# Reading an antibody interface on ribosomal protein bL21

The surface covered on bacterial large ribosomal subunit protein bL21 centres on a loop and the strand that follows it. It offers exposed backbone, a few charged side chains and a neighbouring hydrophobic patch. The binder is an antibody Fv. All structures and binding effects described here come from computation rather than measurement.

Target sequence: MYAIVKAGSTQQKVAVGDVIEIDQIATGVGESVTLPVVLVVDGENVSSTGLDKASVTAEVLGGTKGPKIIIQKYKNKTGYKKRQGHRQKYTQVKVTAINA

Starting Fv: VH: QVQLQQSGPRLVRPSQTLSLTCAISGDSVSASARSWSWIRQSPSRGLEWLGRTHYSSSWRNDYAVSVKSRITVNPDTSRNQFTLQLNSVTPEDTALYYCARLIKIYNTIYYDYWGQGTLVTVSS VL: QSALTQPASVSGSPGQSITISCTGTSSDVDLIDFVSWYQQHPDKAPKVLLYDVTKRASGVSSRFSGSKSGNTASLTISGLQAEDQADYHCSSVLNAKGWVFGGGTKLTVL

A model of the two together, with the target as the first chain:
């Protein structure tokens, strides 16, 4: 059994026990969150309907940071660019349950 | 429909223990990705988070530093409720007390259901 | 003292836009990234308006919007209406385990 979950801009294939990264959330280490479910596959059965009762539960393992990214922004209507340093932050979670 | 129903005494004497109960219907206190909190409100300090209980592989509690030495929040799975105990109260603990559920669905994280509130007065 | 600071009161006339600020300490730089906003009418429990700084909770009017800049999150109410008169609270996660609320802002619609 696996599910496709959507957390932020990406979809990910997950099974119980998988460790994945999602965009940073406020939930602390050892806490559980649910992840929005797009699709559940159980053997040959594929379900994309009735998912209002489906859930994927994950436990927060910790935070990670991606590489620093230079972001260009326009400042006012003067036509010049403003550059900022930025580092995308992530949360690692372990999938603990898939309920269909 | 989830509902949180509060109960407990409204008058407590100084130095005694304030004890409140929050009964849950439409959800389980042991459900994953929930957090069950006590929050109080007074005219001088506004809303003040006190502490929580939640289940994630095991029962866990977190308490605000301001009350950490005096507070206990306990789940009761058999009655589907959770309780607040605040020891050694003073008149500064006089407040309107709420229980509330925190939902945790990816980045959707906020208190979505609140009890009706219990005004507790600490006075001799 | 709360780690989130709000003005005690703000006022505006019907149809105007108003903004309520919520400022965190510089030592808790991530605090502003998770701000949520609650509306509270007299004798009622708070009701969530916004979460994750900018996102509206289900059923909340698009007149309510959120933003952040530096160490400050803001709630903006456009097209102010009489029923917007209420207390407004910001909140966030403190140290990933606890919660903190701002001191609250009383909005008066003139």
């Amino acid at each position: 059994m696996y599910a496709i979950v959507k957390a932020g801009s990406t979809q990910q294939k997950v099974a119980v026990g998988d460790v994945i990264e999602i965009d940073q959330i406020a939930t602390g280490v050892g806490e559980s969150v649910t992840l929005p479910v797009v699709l559940v596959v159980d053997g040959e059965n594929v379900s994309s309907t009735g998912l209002d009762k489906a859930s994927v539960t994950a436990e927060v393992l910790g935070g990670t940071k991606g590489p620093k990214i230079i972001i260009q922004k326009y400042k006012n209507k003067t036509g010049y660019k403003k550059r900022q340093g930025h580092r995308q932050k992530y949360t690692q979670v372990k999938v603990t349950a898939i309920n269909a | 429909q989830v509902q949180l129903q509060q109960s407990g005494p409204r008058l407590v004497r100084p130095s005694q223990t304030l004890s409140l109960t929050c009964a849950i219907s439409g959800d389980s206190v042991s459900a994953s990705a929930r957090s069950w909190s006590w929050i109080r409100q007074s005219p001088s300090r506004g809303l003040e988070w006190l502490g929580r209980t939640h289940y994630s592989s095991s029962w866990r509690n977190d308490y605000a530093v301001s009350v950490k030495s005096r507070i206990t929040v306990n789940p009761d799975t058999s009655r589907n409720q959770f309780t607040l105990q605040l020891n050694s109260v003073t008149p500064e603990d006089t407040a309107l007390y709420y229980c509330a559920r925190l939902i945790k669905i990816y980045n959707t994280i906020y208190y979505d259901y609140w009890g009706q509130g219990t005004l507790v007065t600490v006075s001799s | 003292q709360s780690a989130l600071t709000q003005p005690a009161s703000v006022s505006g006339s019907p149809g105007q836009s108003i903004t309520i600020s919520c400022t965190g300490t510089s030592s808790d730089v991530d605090l502003i990234d998770f701000v949520s906003w609650y509306q509270q009418h007299p004798d009622k429990a708070p009701k969530v308006l916004l979460y994750d700084v900018t996102k509206r909770a289900s059923g909340v009017s698009s007149r309510f919007s959120g933003s952040k800049s530096g160490n400050t999150a803001s709630l903006t109410i456009s097209g102010l209406q009489a029923e917007d008169q209420a207390d407004y609270h910001c909140s966030s996660v403190l140290n990933a385990k606890g919660w903190v609320f701002g001191g609250g802002t009383k909005l008066t619609v003139l």

Binder residues are marked HC (heavy chain) or LC (light chain), and unmarked residues belong to the target. Numbering runs sequentially along each chain and follows no antibody scheme. Each variant is compared with the parent sequence, meaning the best design up to that point.

## 1. HC N107R and LC V29P

This pair of replacements gives a better predicted binder. In CDR-H3, HC Asn107 only grazes Ile25, whereas the longer arginine hydrogen-bonds to the Gln24 backbone. LC position 29, in CDR-L1, has no consistent target contact before or after. The new bond is a plausible cause, but the two effects cannot be separated. Both replacements enter the parent sequence.

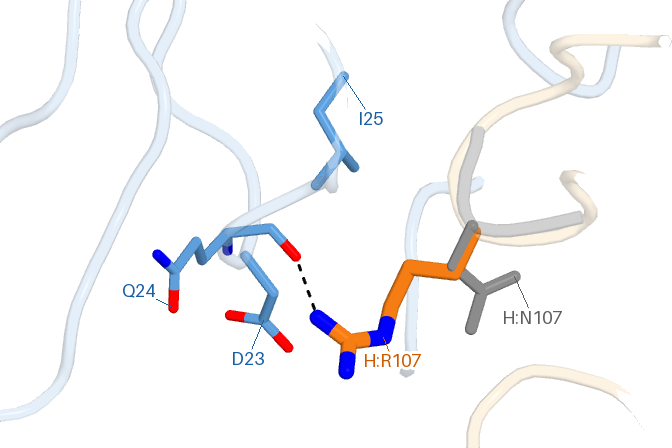
HC N107R beside target Asp23, Gln24 and Ile25, with the old side chain gray, the new one orange and target residues blue. Dashes in these pictures mark polar contacts in a single prediction; some don't hold up in repeat predictions, and the text doesn't count them.

## 2. HC I105G

The variant is level with the parent sequence by the score and is not kept. HC Ile105 in CDR-H3 rests against Thr34, which glycine hardly reaches, and some neighbouring packing on Val33 and Thr34 also goes. These contacts appear to contribute little.

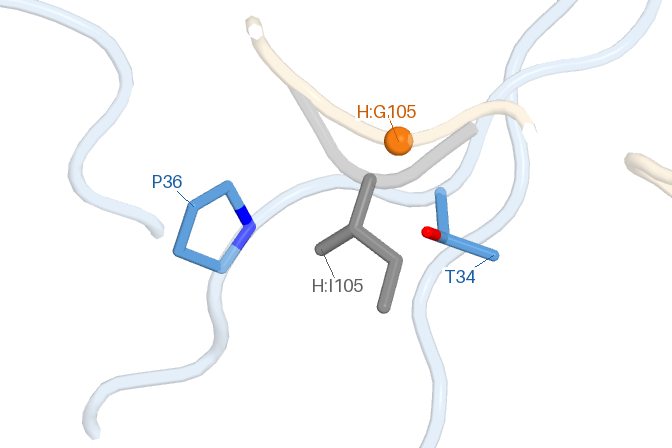
HC I105G near target Thr34 and Pro36.

## 3. HC A33S

Predicted binding is essentially unchanged. HC Ala33 in CDR-H1 lies against Val33 and Thr34 and bonds to Ser32 through its backbone. Serine hydrogen-bonds to Ser32, Thr34 and the strand's backbone, perhaps only repaying the cost of taking its hydroxyl out of water. Alanine stays.

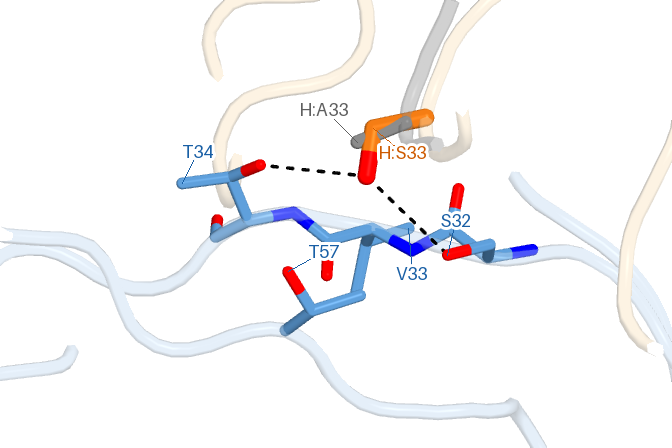
HC A33S with target Ser32, Val33, Thr34 and Thr57.

## 4. HC Y106K and LC F34M

The result is a far poorer predicted binder. HC Tyr106 in CDR-H3 sits among Ala7, Gly8, Ile22, Ile25 and Pro36 and hydrogen-bonds to the backbone of Gly8 and Thr34. LC Phe34 in CDR-L1 covers Gln24 through Ala26. The variant cannot be placed reliably on the target. A charged lysine probably suits the hydrophobic patch badly, though either replacement could contribute.

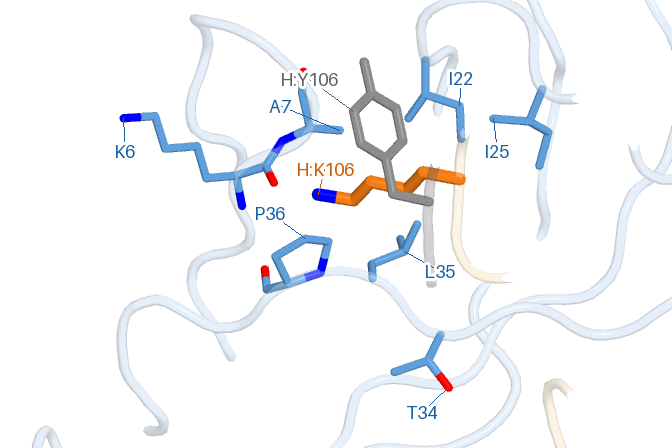
HC Y106K overlaid on the parent's pose, near target Ala7, Ile22, Ile25 and Pro36.

## 5. HC S56K

By the score, this variant is greatly inferior. HC Ser56 in CDR-H2 nestles against Glu31 and Ser32 and hydrogen-bonds to the backbone of Gly30 and Ser32. With lysine, no dependable binding arrangement emerges. Despite the acidic residues nearby, the long side chain probably cannot reproduce that close fit.

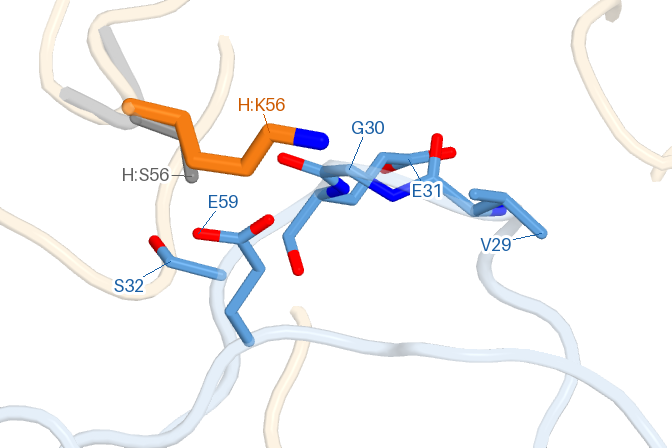
HC S56K overlaid on the parent's pose, beside target Gly30, Glu31, Ser32 and Glu59.

## 6. HC K104S

Serine here makes a much poorer predicted binder. HC Lys104 in CDR-H3 forms a salt bridge with Glu31, lies along Thr27 and Val33, and pairs backbone to backbone with Thr34. Serine keeps only the backbone bond, and HC Asp62 now sits close to the similarly charged Glu31. Both the charge and the length of lysine seem useful.

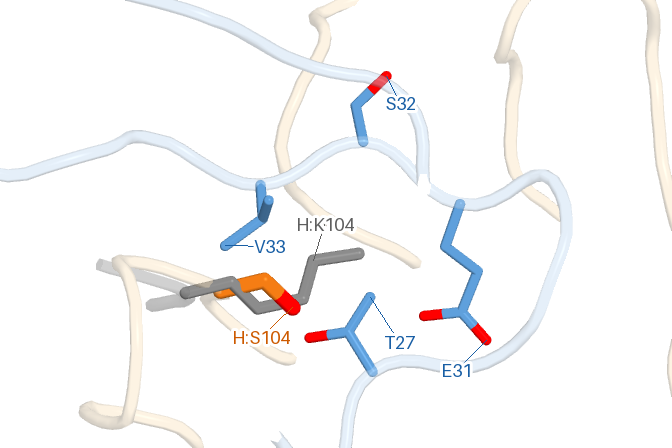
HC K104S facing target Thr27, Glu31, Ser32 and Val33.

## 7. HC A33F and LC F34M

This combination is far inferior by the score, and its placement is uncertain. Phenylalanine may be too bulky where HC Ala33 meets Val33 and Thr34, while methionine removes the flat ring covering Gln24 through Ala26. LC F34M also appears in variant 4, but neither case isolates it.

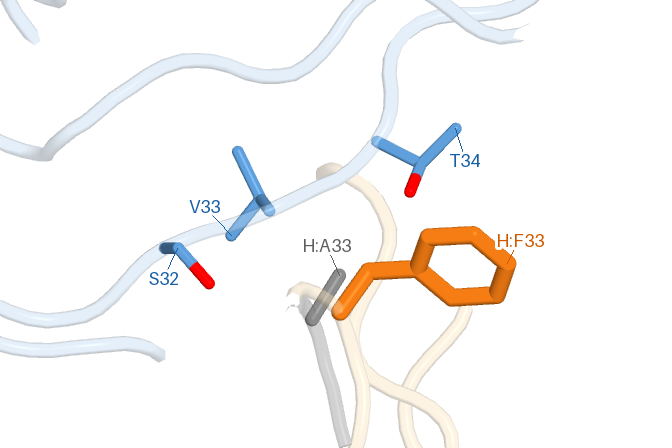
HC A33F overlaid on the parent's pose, against target Ser32, Val33 and Thr34.

## 8. HC S56N and HC R60Q

Together these CDR-H2 replacements yield a much poorer predicted binder. Both original residues hydrogen-bond to the Gly30 backbone, and HC Arg60 also leans on that glycine. The modelled complex is too uncertain to show new contacts. Disturbing both bonds, or removing a positive charge near an acidic surface, could be responsible.

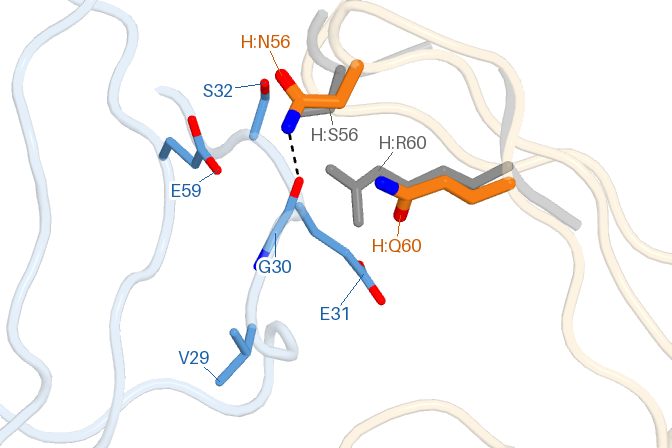
HC S56N and HC R60Q around target Gly30, Glu31, Ser32 and Glu59.

## 9. HC K104H

Histidine is inferior to lysine by the score. It hydrogen-bonds to Thr27 but gives up the Glu31 salt bridge and the Thr34 backbone bond. The Fv shifts, and HC Arg60 takes over from HC Arg52 in pairing with Glu31. A shorter, mostly neutral ring apparently cannot stand in for lysine.

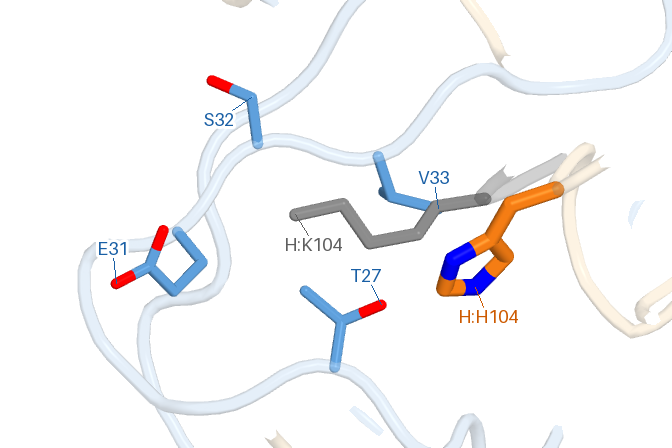
HC K104H among target Thr27, Glu31, Ser32 and Val33.

## 10. HC K104W and LC F34Q

This variant is a far poorer predicted binder, with no trustworthy pose. Tryptophan cannot form a salt bridge with Glu31 and may crowd the strand, while glutamine puts a polar group where LC Phe34 covers Ile25 and Ala26. The share of each replacement is unknown.

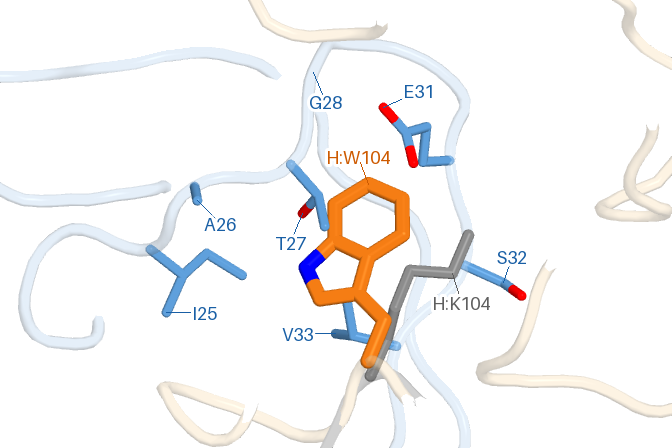
HC K104W overlaid on the parent's pose, near target Ile25, Thr27, Glu31 and Val33.

## 11. HC S56N and LC A96Q

The pair is neither superior nor inferior by the score and is not retained. HC Asn56 keeps the Gly30 backbone bond, loses the one to Ser32, and touches Ser32 and Glu59. In CDR-L3, LC Gln96 preserves alanine's backbone bond to Gly28. Since asparagine is tolerated here, the loss in variant 8 may stem from HC R60Q or from that combination.

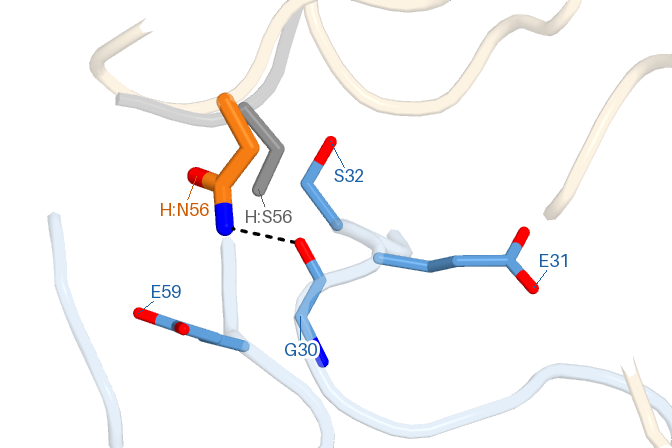
HC S56N beside target Gly30, Glu31, Ser32 and Glu59.

## 12. HC S57R and HC I105G

Predicted binding stays about the same, so the parent sequence stands. In CDR-H2, HC Arg57 turns a marginal contact with Glu59 into a salt bridge, while HC Gly105 again sheds packing on Thr34. Glycine alone is neutral, which suggests that the bridge adds little.

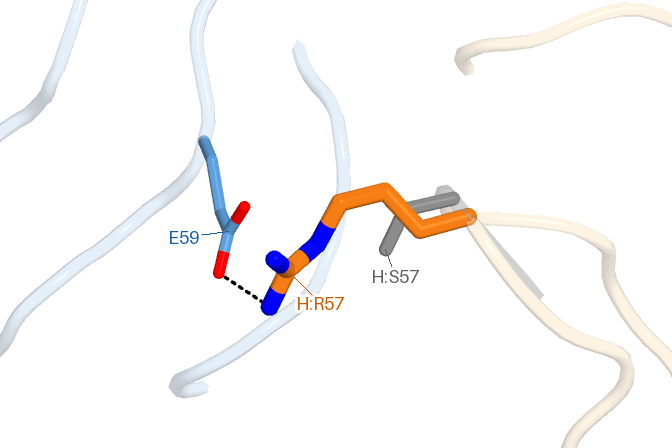
HC S57R opposite target Glu59.

## 13. HC I109T

Threonine gives a better predicted binder and joins the parent sequence. HC Ile109 in CDR-H3 skims Ala26 and Thr27, and threonine skims only Thr27. Elsewhere, HC Ser56 gains a bond to Ser32, while HC Lys104 loses contact with Thr27 and LC Ala96 loses its Gly28 bond. These contacts do not clearly explain the gain.

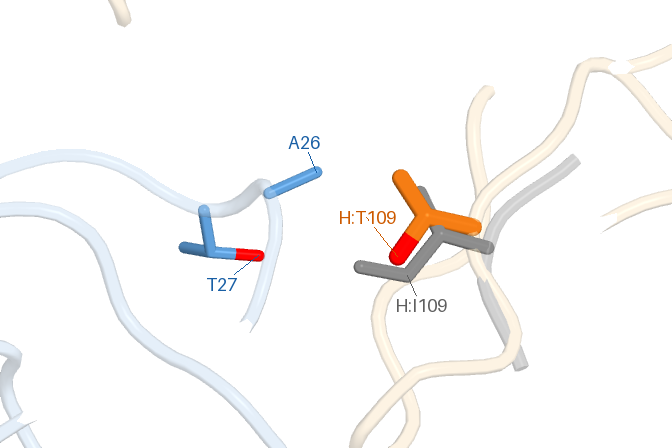
HC I109T next to target Ala26 and Thr27.

## 14. LC D30N

The score rates this variant about equal to the parent sequence. LC Asp30 in CDR-L1 has a hydrogen bond to Gln24 and a salt bridge with Lys89, whereas asparagine just hydrogen-bonds to Lys89. The charge seems dispensable, but aspartate remains.

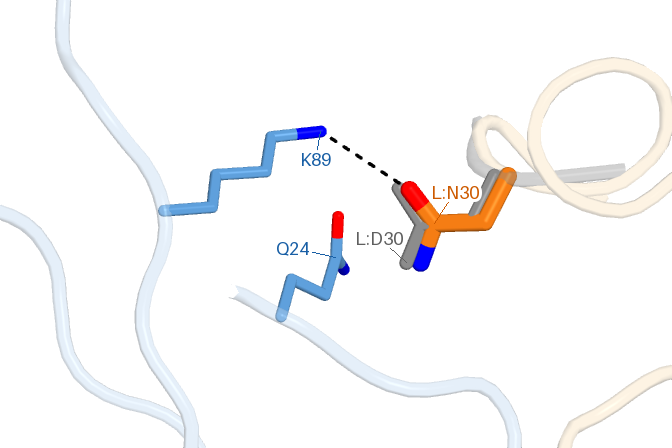
LC D30N with target Gln24 and Lys89.

## 15. HC K104P

A much poorer predicted binder results, and it has no reliable placement. Proline lacks the charge that pairs with Glu31 and the reach to cover Val33. It also has no backbone NH and restricts the loop, which may disrupt pairing with Thr34.

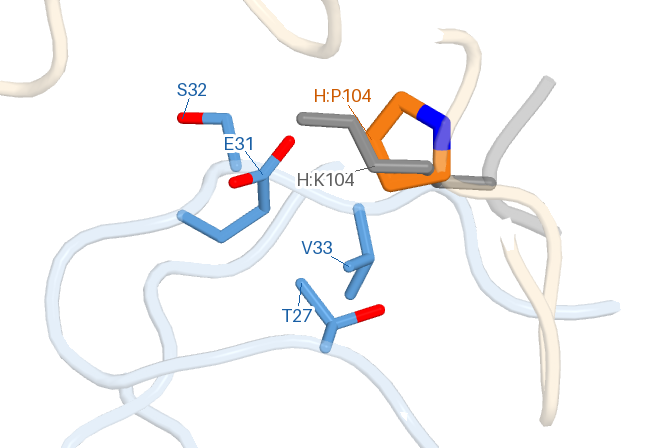
HC K104P near target Thr27, Glu31, Ser32 and Val33.

## 16. HC K104Q

Glutamine is far inferior by the score, and the binding geometry is unresolved. It retains much of lysine's length and an ordinary backbone, so the missing charge opposite Glu31 is the likeliest explanation.

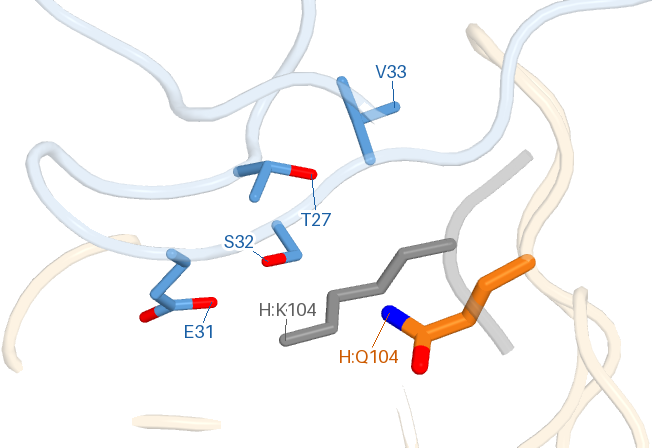
HC K104Q alongside target Thr27, Glu31, Ser32 and Val33.

## 17. HC S56N and LC G98Y

This variant is superior by the score, and both replacements are carried forward. HC Asn56 holds the Gly30 backbone bond and rests on Ser32 without serine's bonds to it. HC Ala33 gains a backbone bond to Ser32, and HC Arg60 loses its bond to Gly30.

LC position 98 in CDR-L3 makes no lasting target contact as either residue. The neutral result of variant 11 hints that tyrosine helps indirectly, perhaps by steadying its loop, but the backgrounds differ and neither replacement is tested alone.

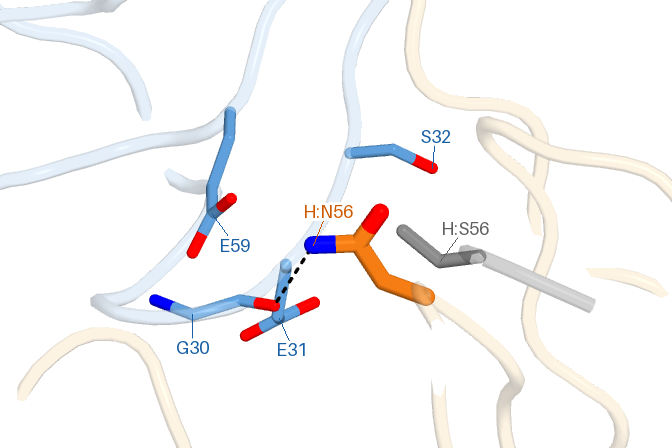
HC S56N against target Gly30, Glu31, Ser32 and Glu59.

## 18. HC K104R and LC A96L

The pair makes a poorer predicted binder and is dropped. HC Arg104 retains the Glu31 salt bridge, Val33 packing and Thr34 backbone pairing, and adds contacts with Thr27 and the Ser32 backbone. LC Leu96 settles against Ala26, which alanine only brushes. However, HC Asp62 approaches Glu31 and HC Asn56 loses its packing on Ser32. Repulsion or a disturbed fit may outweigh the added contacts, and either replacement could be the cause.

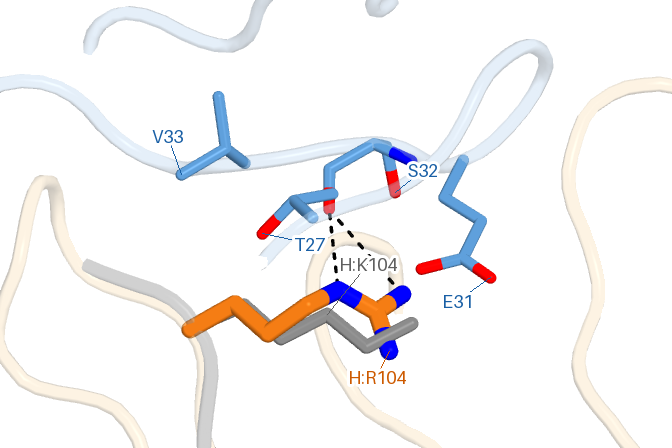
HC K104R facing target Thr27, Glu31, Ser32 and Val33.

## The resulting design and the target's preferences

Variant 17 is the best overall and a far better predicted binder than the start. It carries HC S56N, HC N107R, HC I109T, LC V29P and LC G98Y, and its interface is modelled with confidence.

Final Fv: VH: QVQLQQSGPRLVRPSQTLSLTCAISGDSVSASARSWSWIRQSPSRGLEWLGRTHYNSSWRNDYAVSVKSRITVNPDTSRNQFTLQLNSVTPEDTALYYCARLIKIYRTTYYDYWGQGTLVTVSS VL: QSALTQPASVSGSPGQSITISCTGTSSDPDLIDFVSWYQQHPDKAPKVLLYDVTKRASGVSSRFSGSKSGNTASLTISGLQAEDQADYHCSSVLNAKYWVFGGGTKLTVL

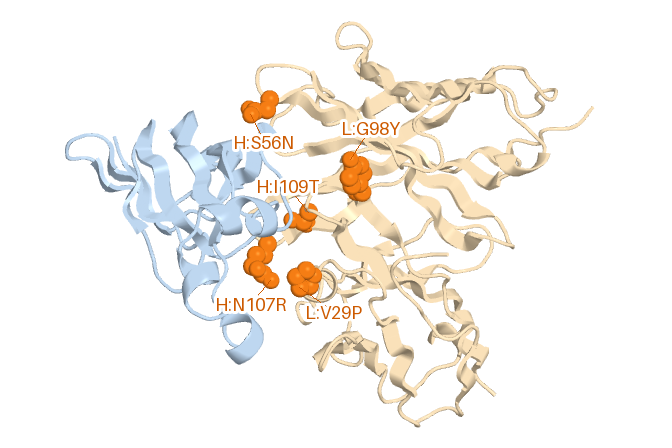
The final complex, with the target pale blue, the binder pale orange and side chains that differ from the start as orange spheres.

The predictions favor a binder anchored on the target strand from Glu31 to Thr34. The clearest preference is lysine at HC 104, which joins HC Arg52 in pairing with Glu31 while its backbone bonds to Thr34. They also favor aromatic rings at HC 106 and LC 34 around Ile25, although that evidence comes from paired replacements.

Close to the strand, compact residues fare best: alanine or serine at HC 33, and serine or asparagine at HC 56. At the edge, the favored design has threonine at HC 109 and an arginine at HC 107 that reaches the Gln24 backbone.

The predictions argue against neutral residues at HC 104 and lysine at HC 56, and more tentatively against bulk at HC 33 or loss of HC Arg60. Salt bridges to Glu59 or Lys89 bring little predicted benefit, so they should not come at the expense of the fit around Glu31.